# Substitutions in a minibinder against a START-like domain-containing protein

The target was a START-like domain-containing protein from Bacteroidota.

Target sequence: MEKLKFVTEYELRASPKVLFPYISTASGLSQWFAAKVNTLPDHKYDFIWDNESHPARQTSLRQNKSVRFEFLNTGENGHDSNYVDFRLDVSELTQATYLRITDYSTNLDEDELQDMWDGLLDKLKEIVGS

Starting binder sequence: SLRAEAEARVVEKILRIAEEFYPKAGKNAKRAFRRILRVLRVGKERKVPPEIVLNSIKIEAKRYEPILSEEEKQEVLSFIDEASREVEALN

Modelled complex:
Amino acid sequence: MEKLKFVTEYELRASPKVLFPYISTASGLSQWFAAKVNTLPDHKYDFIWDNESHPARQTSLRQNKSVRFEFLNTGENGHDSNYVDFRLDVSELTQATYLRITDYSTNLDEDELQDMWDGLLDKLKEIVGS
Amino acid sequence: SLRAEAEARVVEKILRIAEEFYPKAGKNAKRAFRRILRVLRVGKERKVPPEIVLNSIKIEAKRYEPILSEEEKQEVLSFIDEASREVEALN
Repeated sequence: MEKLKFVTEYELRASPKVLFPYISTASGLSQWFAAKVNTLPDHKYDFIWDNESHPARQTSLRQNKSVRFEFLNTGENGHDSNYVDFRLDVSELTQATYLRITDYSTNLDEDELQDMWDGLLDKLKEIVGS
Repeated sequence: SLRAEAEARVVEKILRIAEEFYPKAGKNAKRAFRRILRVLRVGKERKVPPEIVLNSIKIEAKRYEPILSEEEKQEVLSFIDEASREVEALN
């Protein structure tokens, strides 16, 4: 199964503390990342895109720093699942906040992925005042 | 002062070197250079000493090491080597 680890990054004006709820909670993610996000037991979330369910497990969380969602039933033999990793950092000298996104999936079209993330991040930037 | 003027010229020169590397860099290295350019522009504007600017550049570059190809790592290292030589010339 061929997959691409796509990495992109955005500069944001909001602090990590302001941003983190938007990348780590069902209510925050539903405002920009998916049409709807439902919480499920055991650190699971159901992401709704195009009226289709995409269940994931939050496999790591570091408060105000990073969160990772691994999509269920996208791996082989319980390995190599699709995932999205959101990571925040602040450049010490410039004080700019950066959101790094790692999107690991079977989508091999990097230009399409960049356009998709640019559109999603336009929504997030409008919400947090970037 | 003559020292402050020499330091500003070094930061400016490193900025120009980074601007030459950026368009030729591989895709993920371009992301590293975008942050490096911002460090250099802020460093120039705020008259930050070159040694501090260089250290910040190394920190930013390290954040990208896990996602850079071997060729891209060499692009970033080549830039850092050039920048380091410019800072050393002040001594």

None of these binders was made or assayed, and all structures and binding effects are predictions.

(1) V39->H, in helix 2, gave a poorer predicted binder than the starting design. V39 had only grazed target S91, L93 and T94. The variant could not be placed reliably on the target, possibly because a larger, polar ring did not fit so near the target loop.

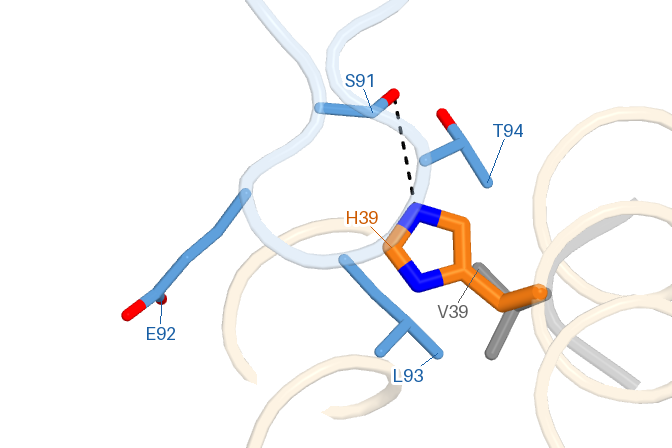
V39->H near target S91, E92, L93 and T94, with the old side chain in gray, the new one in orange and target residues in blue. Throughout, dashed lines are the polar contacts of just the one model drawn; some don't hold up in repeat predictions, and the text doesn't count them.

(2) E5->R in helix 1 and R38->F in helix 2 were together expected to hurt badly. Binder E5 had no consistent target contact, whereas R38 formed a salt bridge with target E11 and lay against T94. No dependable complex emerged. Loss of that charge pair was the likelier cause, although neither substitution was examined alone.

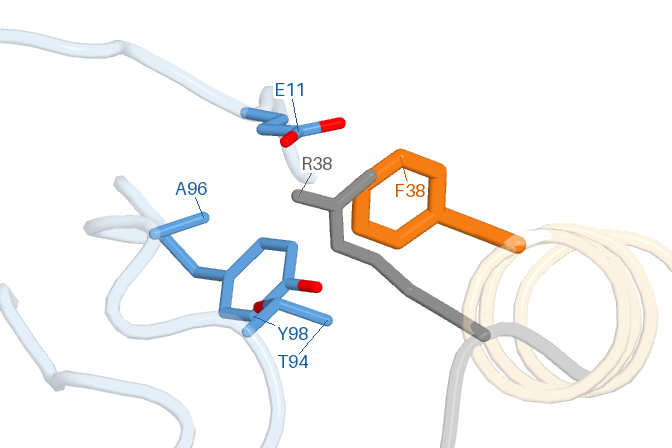
R38->F with target E11, T94, A96 and Y98.

(3) V42->Q, in helix 2, greatly underperformed the starting design in silico. V42 had rested against target L93 and T94, and with glutamine the binding orientation became uncertain. A longer, polar side chain probably suited this small nonpolar contact poorly.

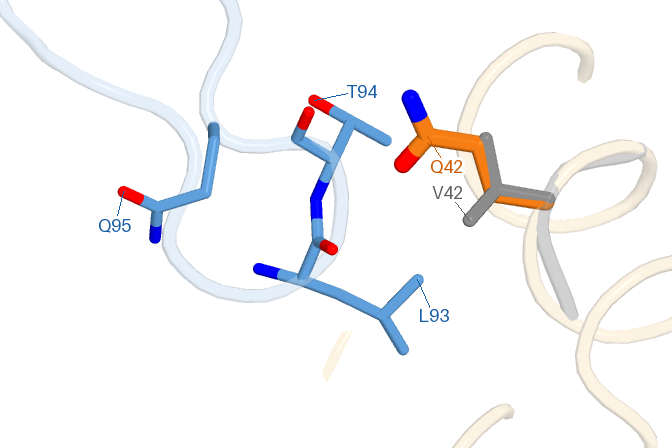
V42->Q, superimposed on the earlier design's pose, with target L93, T94 and Q95.

(4) V39->F was predicted to be very harmful. Valine's light contact with target S91, L93 and T94 gave way to a poorly defined complex. Since both histidine and the nonpolar phenylalanine fared worse here, bulk seemed a better explanation than polarity.

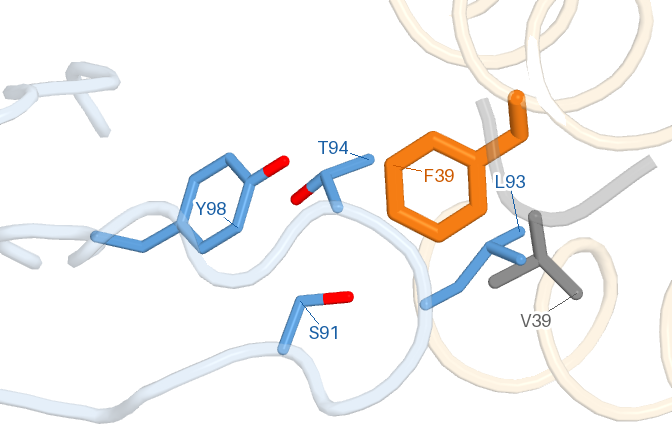
V39->F beside target S91, L93, T94 and Y98.

(5) V42->A was expected to hurt, so the starting design remained the current lead. The variant had no well-determined position on the target. A lone methyl group presumably could not reach target L93 and T94 as the branched valine had.

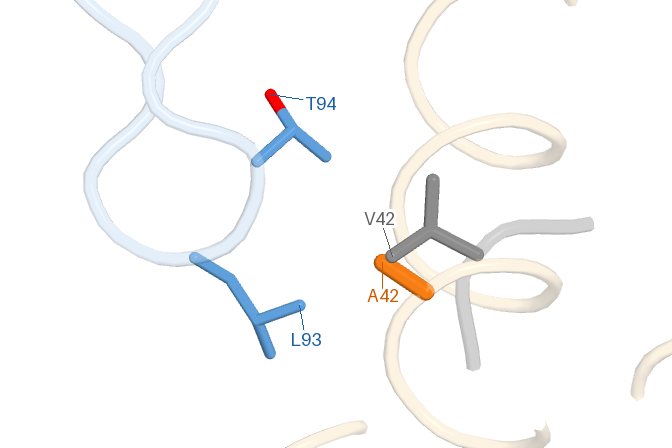
V42->A with target L93 and T94.

(6) R63->K, in helix 3, produced a far better predicted binder and became the current lead. Lysine kept the salt bridge with target D89, and its backbone still hydrogen-bonded to target R100. Arginine's packing against D89 was lost, while binder E60 gained packing against target S91. The smaller cationic group may have let helix 3 settle better on the target strand, though these modest changes did not fully explain so large a gain.

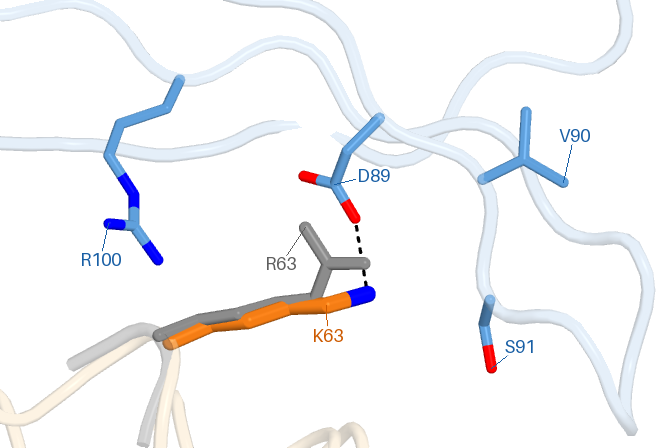
R63->K among target D89, V90, S91 and R100.

(7) V48->W, in a binder loop, underperformed the current lead by a wide margin in silico. V48 had just brushed target L93, and the variant yielded no trustworthy arrangement of the two chains. There may have been too little room for an indole ring at this edge of the interface.

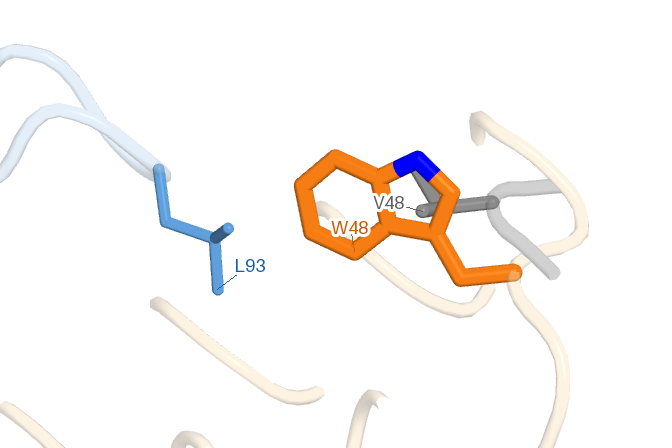
V48->W next to target L93.

(8) E60->G, in helix 3, was predicted to do considerable harm. Although close to the like charge of target D89, E60 had both hydrogen-bonded to and packed against target S91. The variant's placement was unreliable. Glycine could supply neither side-chain interaction and may also have loosened the helix.

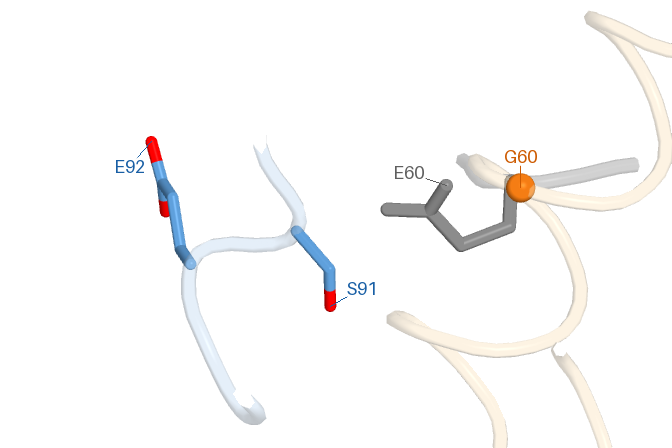
E60->G with target S91 and E92.

(9) V42->M made a much poorer predicted binder. Where valine had nestled against target L93 and T94, methionine left the binding mode unresolved. Taken with the glutamine and alanine variants, this suggested that the site called for valine's compact, branched shape as well as its hydrophobicity.

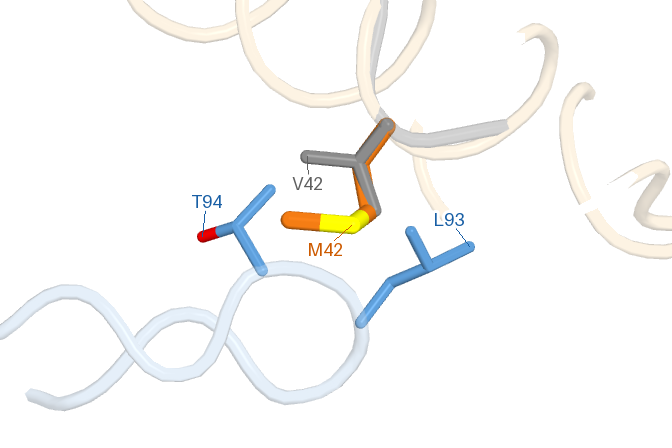
V42->M, overlaid on the earlier design's pose, with target L93 and T94.

(10) I67->T, in helix 3, was expected to hurt substantially. Threonine still lay against target V7, as isoleucine had, but binder R31 lost its hydrogen bond to target T8. A smaller, more polar side chain probably buried V7 less well and held this end of the interface less firmly.

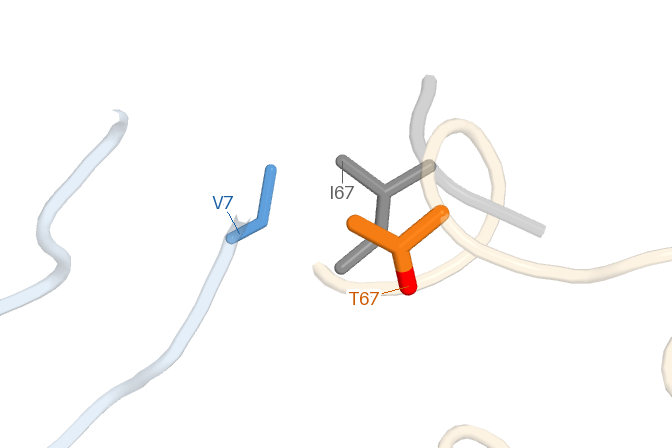
I67->T beside target V7.

(11) S56->G, also in helix 3, underperformed severely in silico. S56 had sat against target L93, and without its side chain no convincing complex was obtained. Lost packing, greater helix flexibility or both could have been responsible.

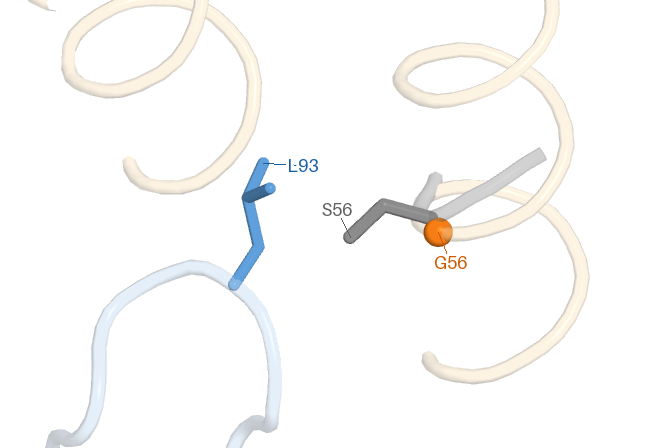
S56->G with target L93.

(12) E60->H was a far poorer predicted binder than the current lead. Its position on the target remained in doubt. As with glycine, the likely cost was glutamate's hydrogen bond and packing with target S91, which a rigid ring might not reproduce.

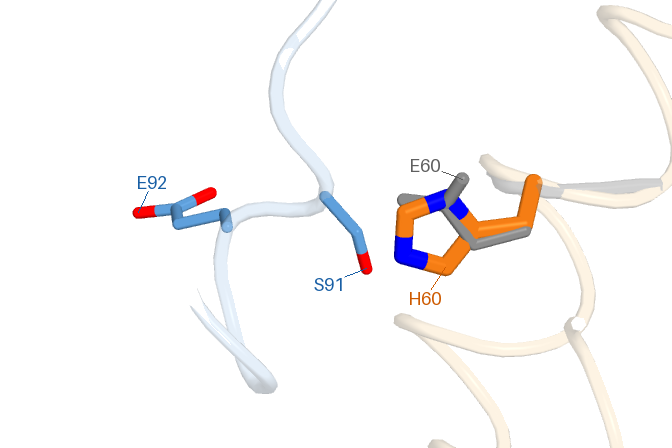
E60->H, laid over the earlier design's pose, with target S91 and E92.

(13) R31->Y, in helix 2, strongly outperformed the current lead in silico and was carried forward with K63. Tyrosine preserved arginine's hydrogen bonds to target T8 and Q114 and its packing against T8, and added packing against target E9. Binder K27 exchanged its salt bridge with target E110 for a hydrogen bond to the backbone of V7, and binder K63 gained one to the backbone of target V90. The ring plausibly covered the strand more fully while still offering a polar tip.

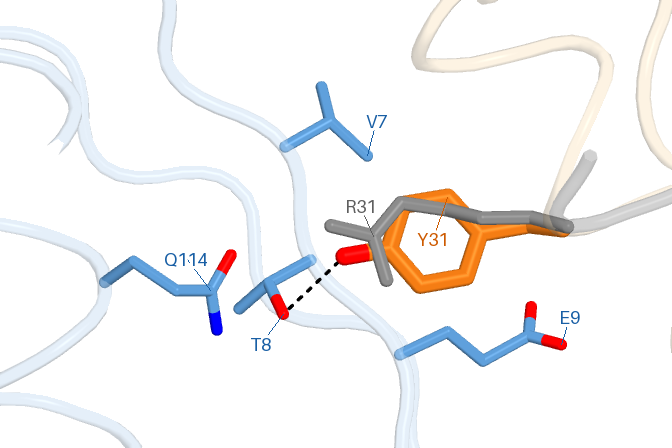
R31->Y among target V7, T8, E9 and Q114.

(14) K63->H was predicted to be highly harmful. Histidine packed against target D89 and R100 and added a hydrogen bond to R100 alongside the existing backbone one. However, lysine's salt bridge with D89 and its bond to the backbone of target V90 disappeared. The new contacts apparently could not replace a positive charge on a flexible side chain.

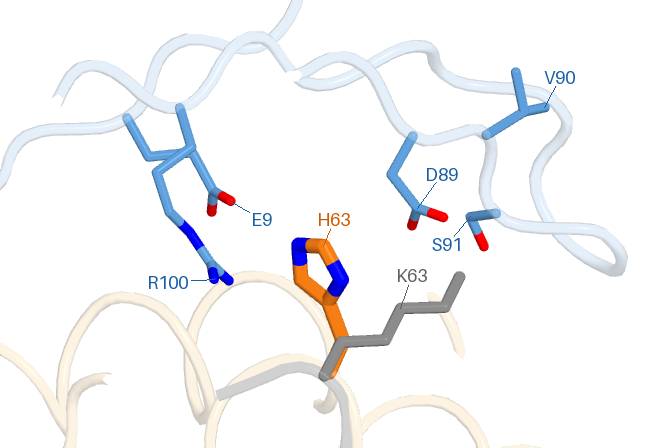
K63->H with target E9, D89, V90, S91 and R100.

(15) I67->S gave a much poorer predicted binder. In the current lead, I67 leaned on both target V7 and R100, whereas serine scarcely reached V7. Like the threonine variant, this pointed to a need for nonpolar bulk at this position.

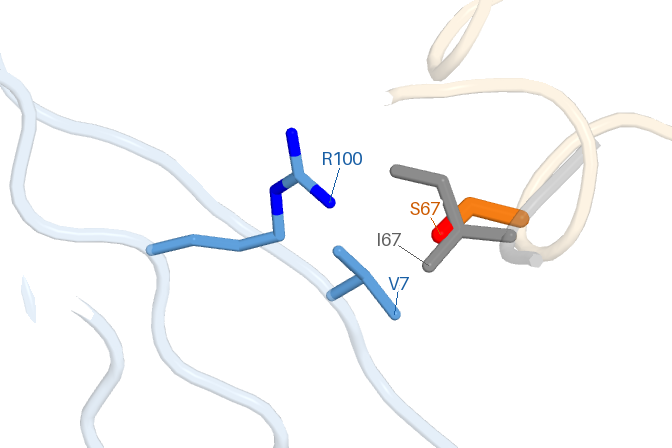
I67->S near target V7 and R100.

(16) K63->A was expected to hurt greatly. Only the hydrogen bond from the binder backbone to target R100 survived, and the interactions with target D89 and V90 were gone. This supported the inference that lysine's amino group supplied much of the position's value.

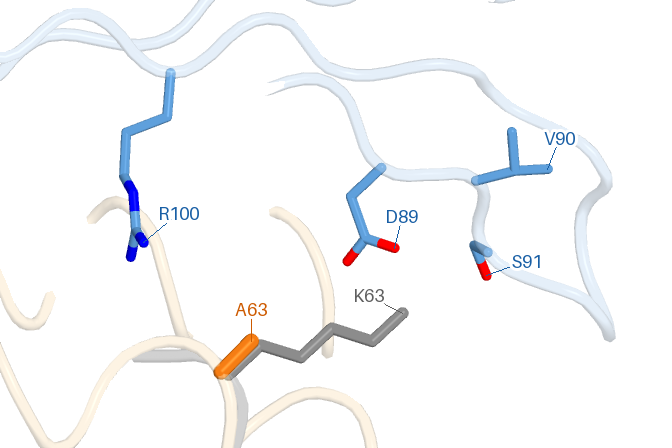
K63->A with target D89, V90, S91 and R100.

(17) K27->R in helix 2 and Y64->A in helix 3 were jointly predicted to be helpful, and both were retained. R27 kept lysine's packing against target F6 and its hydrogen bond to the V7 backbone, and added a hydrogen bond to target Q114. Y64 had hydrogen-bonded to target E9 and packed against E9 and R100, whereas A64 only skimmed R100. Binder K63 gained packing against target D89. Arginine's longer reach or the space freed by alanine may have helped, but their effects could not be separated.

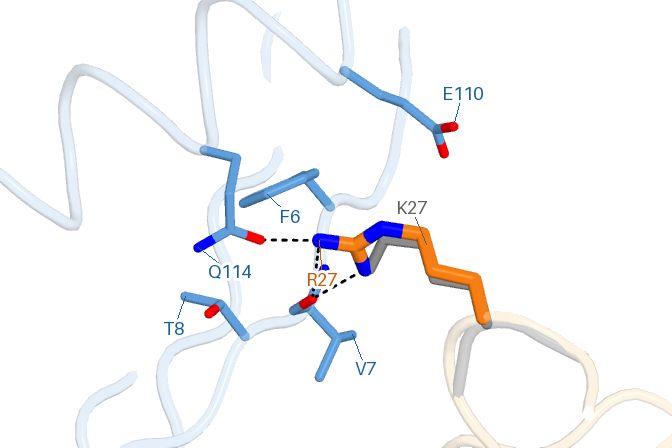
K27->R among target F6, V7, T8, E110 and Q114.

Variant 17 ranked best overall. It carried K27->R, R31->Y, R63->K and Y64->A, had a confidently modelled interface and was a far better predicted binder than the starting design.

Final binder sequence: SLRAEAEARVVEKILRIAEEFYPKAGRNAKYAFRRILRVLRVGKERKVPPEIVLNSIKIEAKKAEPILSEEEKQEVLSFIDEASREVEALN

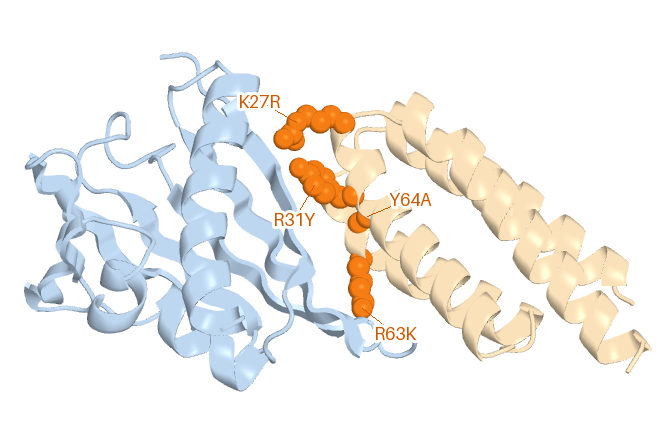
The whole final complex, with the target in pale blue, the binder in pale orange and side chains that differ from the start as orange spheres.

Overall, the predictions favored a binder whose helices 2 and 3 met the target's acidic strand residues with positive charges: R35 for target E9 and D89, R38 for target E11, and K63 for target D89. Lysine was preferred at 63 over arginine, histidine and alanine. The predictions also favored tyrosine at 31 over target T8 and E9, glutamate at 60 against target S91, and a sizeable nonpolar residue, isoleucine, at 67 against target V7 and R100. Arginine at 27 and alanine at 64 were supported only as a pair.

Around target L93 and T94, the favored binder side chains were compact: valine at 39, 42 and 48 and serine at 56. The predictions argued against bulky rings at 39 or 48, longer or shorter side chains at 42, glycine at 56 or 60, histidine at 60, loss of the charge at 63, and small polar residues at 67.